# Fitting a helical minibinder to a nucleotidyltransferase surface

How can a small helical protein cover exposed aromatic rings while accommodating the charged groups crowded around them? That was the problem posed by this site on a bacterial nucleotidyltransferase domain-containing protein, where tryptophan, tyrosine and phenylalanine lay among arginines and carboxylates. All structures and binding effects described here were inferred by computation, not observed in experiments.

The target sequence was: MRNAQENLAAEQQRLLKEVRQALLAMGAQLEDAEAVGLCGSLVRPGAWKAHSDVDVFVVVERLGPGGETERLWWNRVREALHAFNRNVTVLVYSRRALEAVSNWYVLRLASEGVLVYDRGGIAQLFGEIRAAAVRAGLVEDEIEGCRFWRRKDLRLGEVFEVKVR

The 75-residue starting binder was: NPIDENISIEEAKELIDAAASEPDLEKAEELLEQIMRVLARMMKRDRRNKFRIQNAFDRAVFALIEVEREIAEQQ

Modelled complex:
Amino acid sequence: MRNAQENLAAEQQRLLKEVRQALLAMGAQLEDAEAVGLCGSLVRPGAWKAHSDVDVFVVVERLGPGGETERLWWNRVREALHAFNRNVTVLVYSRRALEAVSNWYVLRLASEGVLVYDRGGIAQLFGEIRAAAVRAGLVEDEIEGCRFWRRKDLRLGEVFEVKVR
Amino acid sequence: NPIDENISIEEAKELIDAAASEPDLEKAEELLEQIMRVLARMMKRDRRNKFRIQNAFDRAVFALIEVEREIAEQQ
Repeated sequence: MRNAQENLAAEQQRLLKEVRQALLAMGAQLEDAEAVGLCGSLVRPGAWKAHSDVDVFVVVERLGPGGETERLWWNRVREALHAFNRNVTVLVYSRRALEAVSNWYVLRLASEGVLVYDRGGIAQLFGEIRAAAVRAGLVEDEIEGCRFWRRKDLRLGEVFEVKVR
Repeated sequence: NPIDENISIEEAKELIDAAASEPDLEKAEELLEQIMRVLARMMKRDRRNKFRIQNAFDRAVFALIEVEREIAEQQ
């Protein structure tokens, strides 16, 4: 019982190390990104299961047209991680989208993300995002059962803004 | 002009980029919400590509927040 949980935790840590190494092995391909990191159950203590997906995020300076940047990074990351025989999710964000926007996915990344490669100062940006989101009071909305966070009620949040002081 | 429910994920991303560039900000907001509805329904019927569709939905959310920020700044 306890040994099974310890085995999963040990597997989680080993896999985290191996996935980090595989992503870093992409070498020059990483130079097209501001950052590459891990999120989801692989990086959350106690959340790893034997069938868990590997969730990767990529921050780029600009998104190309028509989903070109997302497709490029999907292909690169899936190729880099194919030997692990796991489902891989790749989320691609522009730096500007992170700077201009705080939503549930961005807050999750800023709070839980593990940066594997960071040349763009994204660690500092995540800290700034967490602080701004707390001040801004983002509101949750829903379209067709899909939840997301938006700034539409930012004017309302500005009225109810809580200052640190 | 209703958005075709049968668009591809790539076509949806193109529509998002076009809507994000729309100079009429209220129209841009409306178009992005319409695209998000199409993508949400696409996720329900195409579970194999759910994560790719989710990524497109998130792209639309980021564009929507930027448009709404610009609307607020004009006021």

The binder's second helix lay against target Ile143, Glu144 and Phe148, while its third ran from target Trp74 and Thr89 toward Arg150 and Arg151. Each candidate was made from, and compared with, the best design so far, called the incumbent. All changes were in the binder.

## The strand surface at Asp55 and Thr89

The first candidate carried Phe51His, early in helix 3, where the phenylalanine had rested against target Trp74 and Thr89. The change was computed to be favorable, and this candidate became the incumbent.

His51 packed against target Asp55 and Thr89 and hydrogen-bonded to both. An imidazole offers a flat ring with polar nitrogens, which probably suited these neighbors better than a hydrocarbon did. The binder also shifted: its Lys50 and Asp58 formed salt bridges with target Asp55 and Arg108, respectively, and its Phe62 met target Trp104. The benefit may therefore have been spread across the interface.

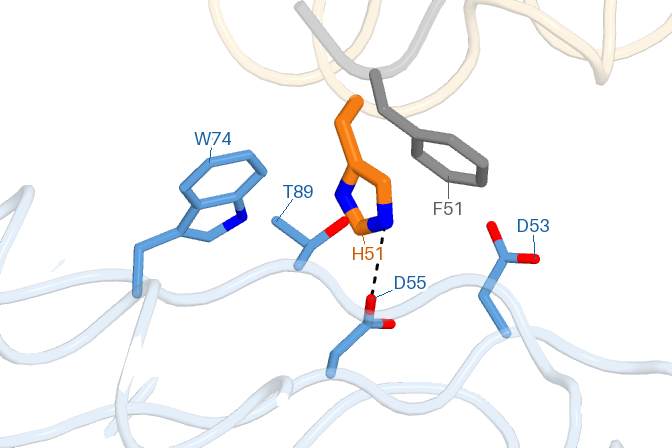
Phe51His, with the old side chain in gray, the new one in orange, and target Asp53, Asp55, Trp74 and Thr89 in blue. Dashes in these pictures mark polar contacts in a single prediction; the text goes by what most predictions agree on, which may be fewer bonds.

## Along the two contact helices

The next candidate combined Met36Thr and Met43Phe in helix 2 with Ala72Lys in helix 3. Met36 had packed against target Ile143 and Phe148, whereas Met43 had only grazed target Cys146, and Ala72 target Leu154 and Leu156. By the model, it was far less likely to bind. No reliable pose emerged. Threonine may have been too short to cover the hydrophobic patch, but the three changes could not be judged separately.

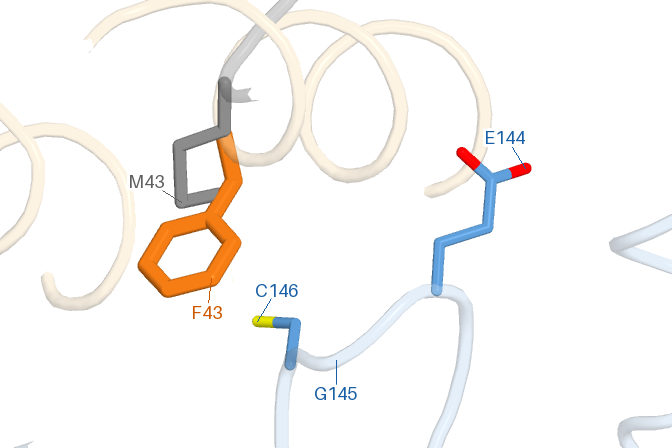
Met43Phe beside target Glu144, Gly145 and Cys146.

Lys50Val, Gln54Asn and Glu68Arg followed, all in helix 3. Lys50 had paired with target Asp55, and Gln54 had brushed target Arg108. Glu68 had formed a salt bridge with target Arg150 and lain against Arg151, hydrogen-bonding to its backbone. The set was computed to be strongly unfavorable, and the binder could not be placed with confidence. Putting a positive charge beside two arginines was a plausible cause, although the other changes may have contributed.

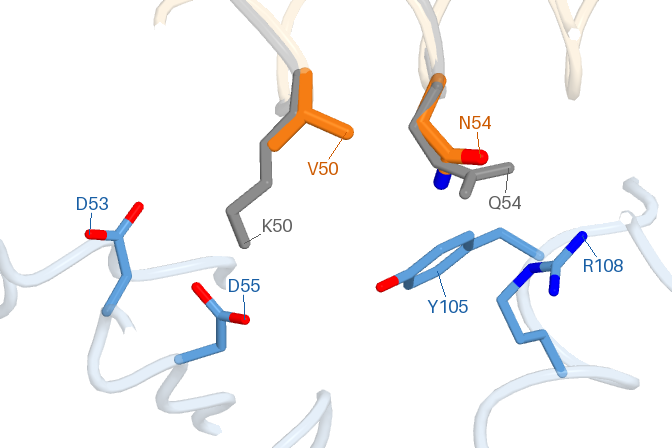
Gln54Asn and Lys50Val, laid onto the incumbent's pose, with target Asp53, Asp55, Tyr105 and Arg108.

Ala40Phe was tried alone, at a helix 2 position whose methyl group had sat against target Glu144 and Cys146. This made binding much less likely, by the model, and left no dependable structure to inspect. Alanine lets a helix approach its partner closely, so the likeliest reading was that a phenyl ring had no room there.

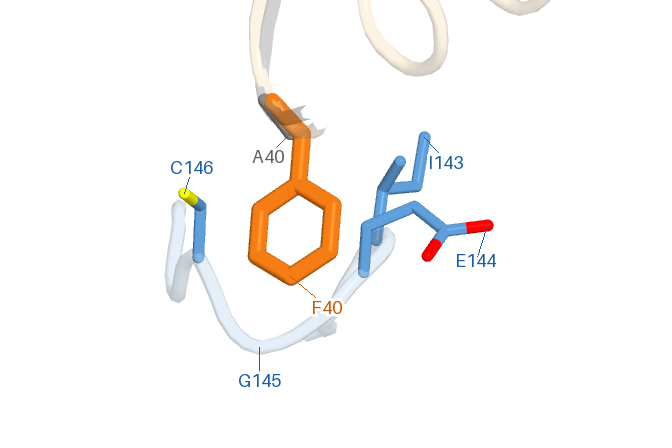
Ala40Phe, laid onto the incumbent's pose, with target Ile143, Glu144, Gly145 and Cys146.

Another candidate brought together Lys44Tyr in helix 2 and Phe57Asp and Leu64Trp in helix 3. Lys44 had held target Glu144 through a salt bridge and a hydrogen bond to its backbone. Phe57 had covered target Cys146 and Phe148, and Leu64 had lightly touched target Phe148 and Arg150. The combination was computed to be highly unfavorable, so the His51 incumbent stayed. With the pose uncertain, the lost charge pair, a carboxylate facing nonpolar surface and the bulk of tryptophan all remained possible explanations.

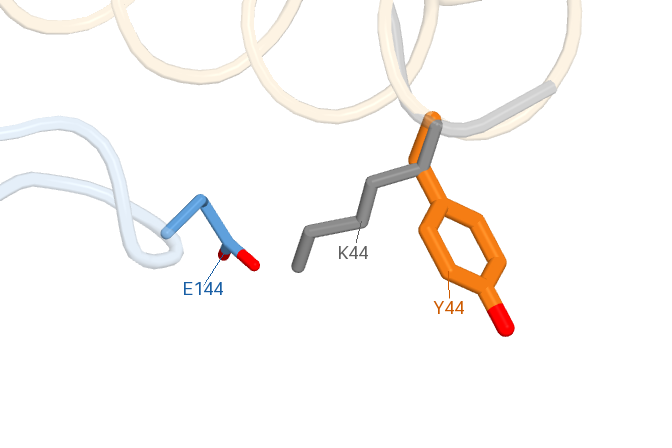
Lys44Tyr next to target Glu144.

## The aromatic patch at Trp104, Tyr105 and Phe148

Val61Ala altered the middle of helix 3, where valine had pressed against target Phe148. The candidate was more likely to bind, by the model, and took over as incumbent. Ala61 still reached Phe148, while binder Arg59 gained contact with target Trp104 and binder Ile65 with target Leu138. The smaller side chain may have let the helix settle closer; alanine also generally suits helices better than β-branched valine.

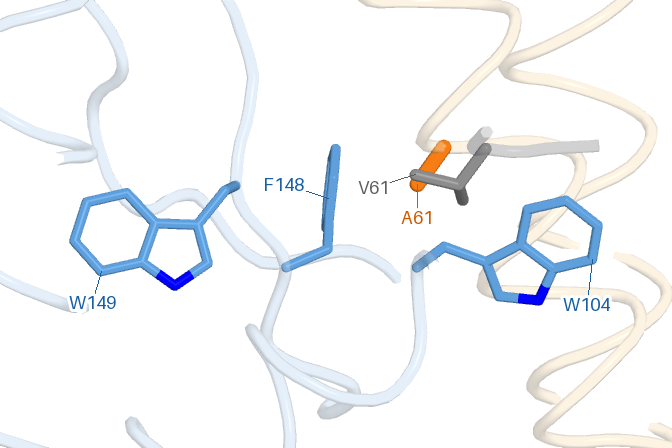
Val61Ala among target Trp104, Phe148 and Trp149.

Asn55Met, Phe62Glu and Ile65Ala came next, along the same helix. Asn55 had made a backbone hydrogen bond with target Trp104. Phe62 had packed against target Trp104 and Phe160, and Ile65 against target Leu138, Trp149 and Phe160. Together the changes were computed to be strongly favorable, and all were carried forward.

Met55 now lay on target Tyr105, and Glu62 kept contact with Trp104. Ala65 touched target Trp104 and Arg151 and made a backbone hydrogen bond with the latter. Binder Lys50 lost its salt bridge to target Asp55, and binder Arg59 its packing on Trp104. Less bulk at 62 and 65 may have seated the helix better while methionine supplied flexible packing, but no single change could be credited.

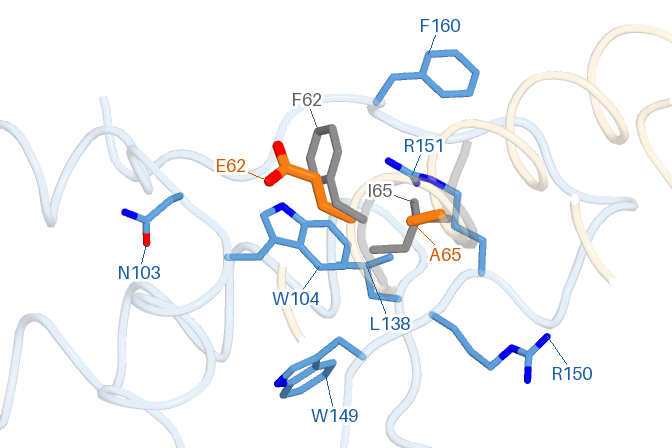
Ile65Ala and Phe62Glu with target Trp104, Leu138, Trp149, Arg151 and Phe160.

## The rim and the approaches to Trp104

Arg47Lys, in the loop before helix 3, was combined with Met55Leu and Arg69Leu in that helix. Arg47 had leaned on target His51 and Met55 on target Tyr105, while Arg69 had just reached target Arg151. By the model, binding was about as likely as before, and the incumbent was kept. Lys47 grazed target Asp53, Leu55 retained Tyr105, and Leu69 packed against Arg151; binder Asp58 stopped packing against target Arg108. Either these differences mattered little or they offset one another.

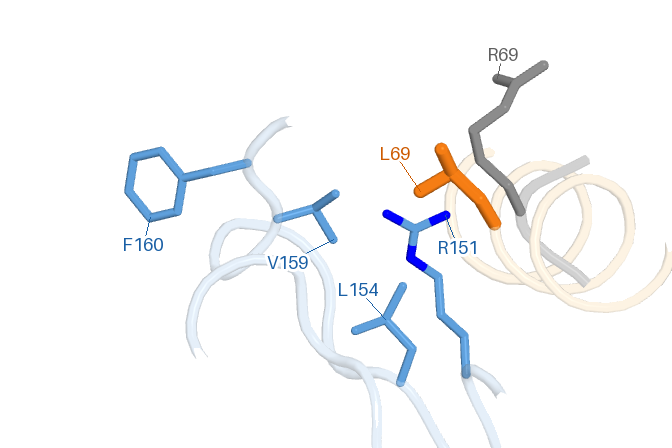
Arg69Leu near target Arg151, Leu154, Val159 and Phe160.

In helix 2, Arg37Ala replaced a side chain that had stretched over target Ile143 and Glu144. It was computed to be roughly neutral and was not adopted. Alanine made only faint contact with either residue, suggesting that the arginine's packing had contributed little overall. A visible contact need not be an important one.

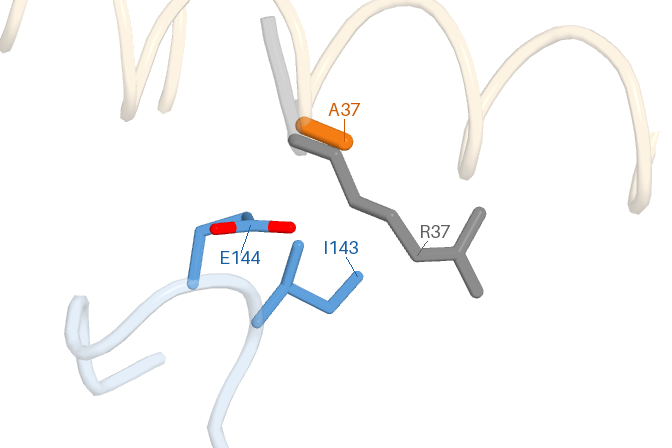
Arg37Ala opposite target Ile143 and Glu144.

The following candidate carried Lys50Phe, Asp58Gln and Ala65Phe in helix 3. Lys50 had been skimming target Ser41, Ala47, Lys49 and Ser52. Asp58 had nestled among target Trp104, Tyr105 and Arg108, forming a salt bridge with the arginine, and Ala65 had met target Trp104 and Arg151. These changes were computed to be unfavorable and were dropped.

Phe50 touched target Gly40. Gln58 kept the aromatic contacts but traded the salt bridge for a hydrogen bond to the backbone of target Arg147. Phe65 added target Leu138 and Phe160 but lost the backbone hydrogen bond with Arg151. Elsewhere, binder Ala40 and Met43 gained packing on target Cys146, while binder Glu29 lost its link to target Arg150, and binder Gln54 its links to target Arg44 and Arg108. The extra nonpolar contact apparently did not repay the lost polar interactions.

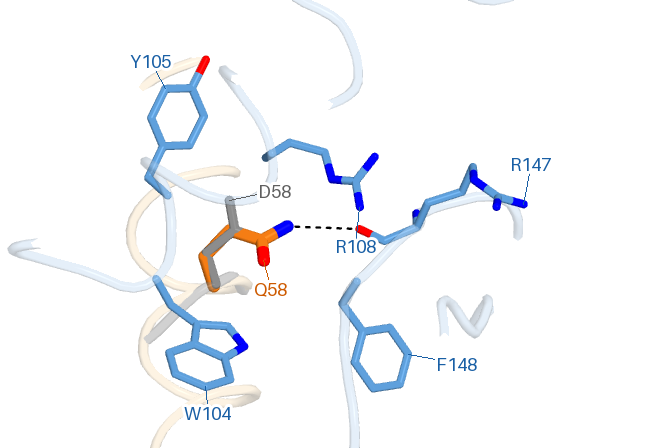
Asp58Gln with target Trp104, Tyr105, Arg108, Arg147 and Phe148.

Arg47Val in the loop was then joined by Ala61Trp and Glu62Phe in helix 3. The old residues had contacted target His51, Phe148 and Trp104, respectively. This candidate was far less likely to bind, by the model, and had no trustworthy pose. Suspicion fell chiefly on Trp61, since alanine had outperformed even valine there and earlier incumbents had accommodated Phe62, but the tryptophan was never tested alone.

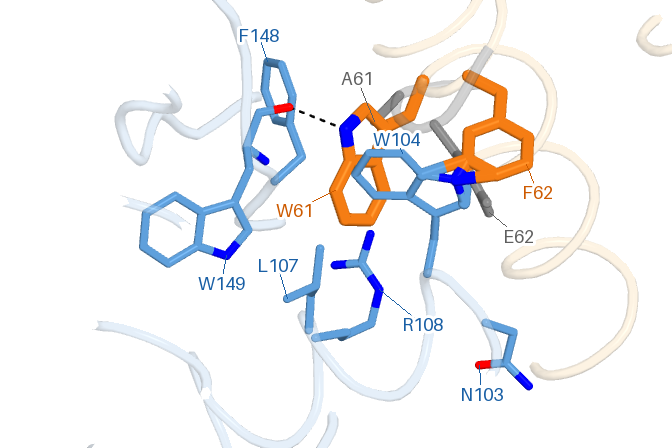
Ala61Trp and Glu62Phe with target Trp104, Leu107, Arg108, Phe148 and Trp149.

Glu62Gln exchanged the carboxylate beside target Trp104 for an amide. The computed effect was negligible, and Glu62 stayed. Glutamine packed against the same ring, implying that this contact did not depend on a negative charge.

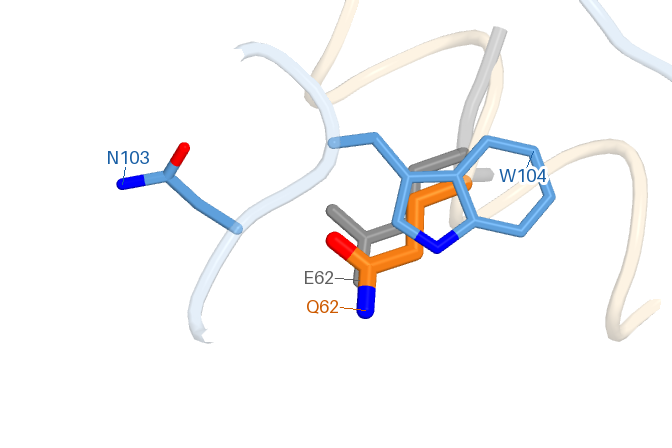
Glu62Gln beside target Asn103 and Trp104.

Arg48Lys changed a loop residue that had made glancing contact with target Asp53. By the model, the candidate was about as likely to bind as the incumbent, which remained in place. Lys48 brushed target Asp53 and Asn87; keeping the charge at such a peripheral position probably disturbed little.

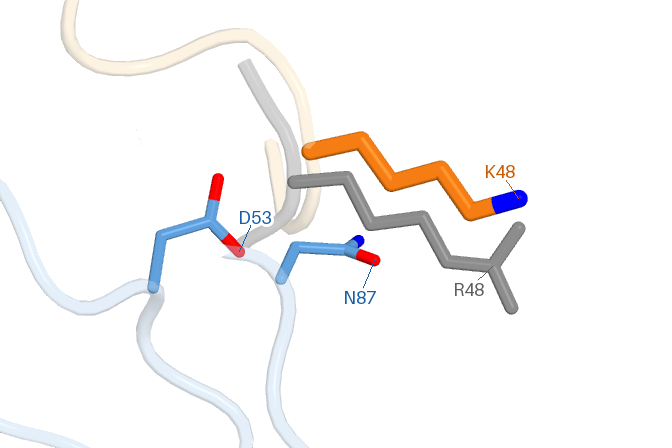
Arg48Lys near target Asp53 and Asn87.

## Helix 3 between Tyr105 and the Arg150–Arg151 pair

Late in helix 3, Arg69Lys replaced a residue only marginally in touch with target Arg151. It was computed to be essentially neutral and was not retained. Lysine made the same slight contact, consistent with a position that asked little of its side chain.

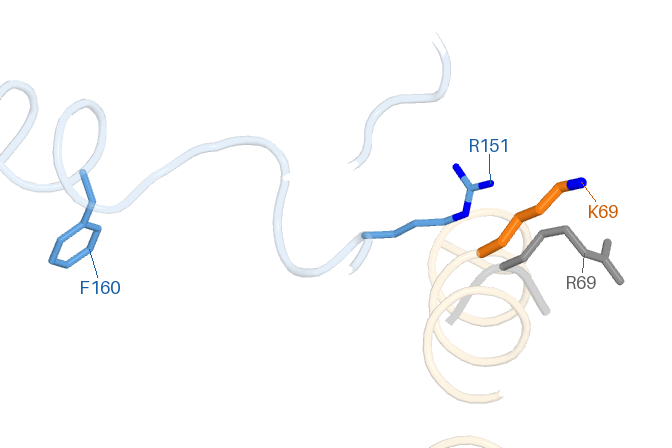
Arg69Lys with target Arg151 and Phe160.

Leu64Asp introduced a carboxylate where leucine had skirted target Phe148 and Arg150. Binding became less likely, by the model, and Leu64 was kept. Asp64 found no stable partner on the target. Binder Glu29 and Glu33 both lost their salt bridges to target Arg150, and binder Asp58 its packing on target Arg108. New contacts from binder Ala40, Phe57 and Glu62 to target Cys146, Ile143 and the Trp104 backbone, respectively, did not compensate. Leucine may have helped position the binder's helices, a role its sparse target contacts would not reveal.

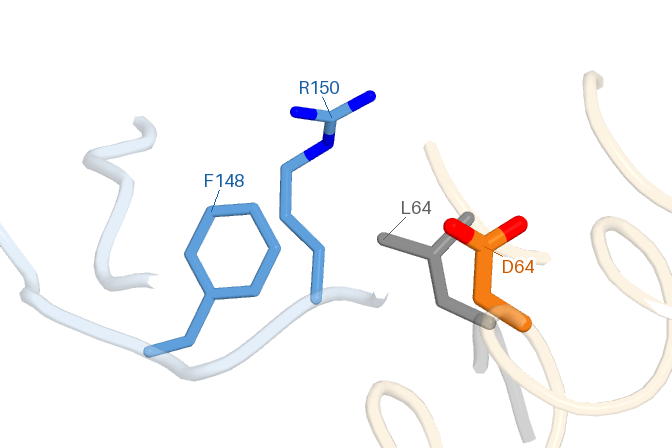
Leu64Asp beside target Phe148 and Arg150.

Met55Phe placed a ring where methionine had lain on target Tyr105. The candidate was computed to be neither clearly favorable nor unfavorable, so Met55 remained. Phe55 kept Tyr105 and also reached target Leu91, but the contacts did not explain why this brought no gain.

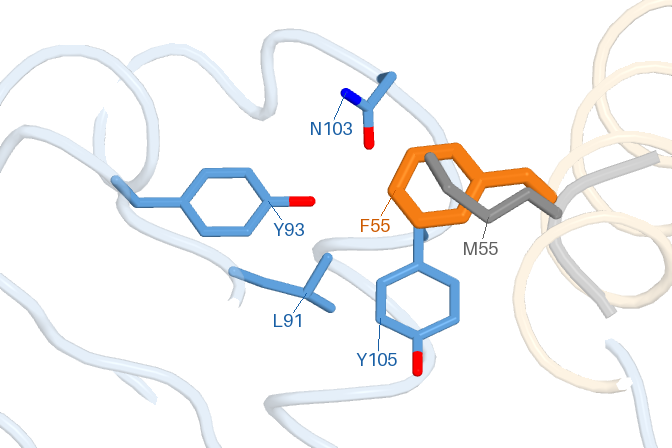
Met55Phe among target Leu91, Tyr93, Asn103 and Tyr105.

Glu68Trp replaced the glutamate that had packed against target Arg150 and Arg151, pairing with the former's charge and hydrogen-bonding to the latter's backbone. It was computed to be strongly unfavorable and was discarded. Trp68 retained only packing against Arg150. Binder Glu29 and Glu33 again lost their salt bridges to that arginine, and binder Asp58 its packing on target Arg108, although binder Ala40 and Phe57 gained contact with target Cys146 and Ile143, respectively. Glu68 probably anchored a wider polar network, which would also fit the result for the earlier candidate containing Glu68Arg.

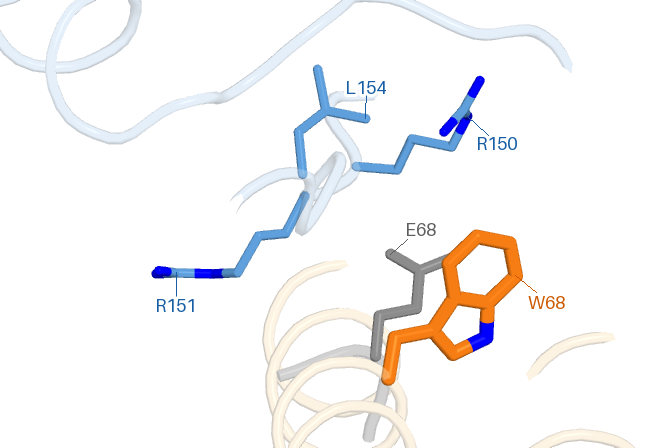
Glu68Trp with target Arg150, Arg151 and Leu154.

## The interface as a whole

The best design overall carried Phe51His, Asn55Met, Val61Ala, Phe62Glu and Ile65Ala. By the model, it was far more likely to bind than the starting design, and its interface was predicted with confidence.

Its sequence was: NPIDENISIEEAKELIDAAASEPDLEKAEELLEQIMRVLARMMKRDRRNKHRIQMAFDRAAEALAEVEREIAEQQ

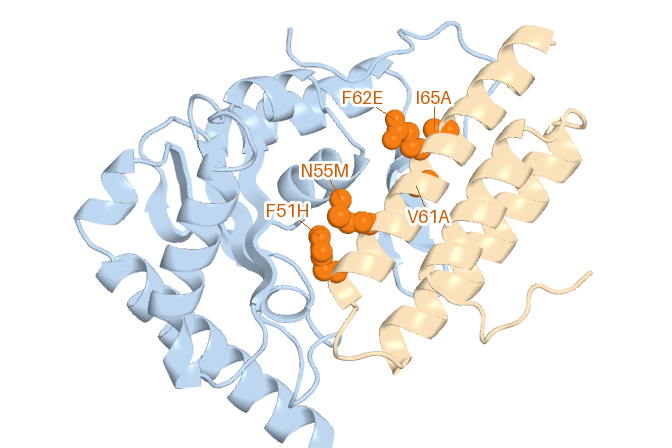
The final complex, with the target in pale blue, the binder in pale orange, and side chains that differ from the start as orange spheres.

The predictions favored a binder with complementary charges around a closely fitted nonpolar center. Binder Glu29, Glu33 and Glu68 surrounded target Arg150, with the most direct evidence supporting Glu68. Binder Asp58 paired with target Arg108, and binder Arg41 and Lys44 with target Glu144, while binder Met36 and Phe57 covered the patch around target Phe148. None of these latter positions was tested alone.

Where the helices approached the target, the predictions favored small side chains: alanine at binder positions 40 and 61 and, as part of a combination, at 65. They preferred histidine to phenylalanine at 51, near target Thr89. Methionine, leucine and phenylalanine all appeared acceptable at 55, as did glutamate or glutamine at 62, and positions 37, 48 and 69 tolerated the changes tried. The things to avoid, by the model, were large rings at the close-fitting alanines, aspartate in place of Leu64, and trading away the charge pairs around target Arg150 for more hydrophobic contact.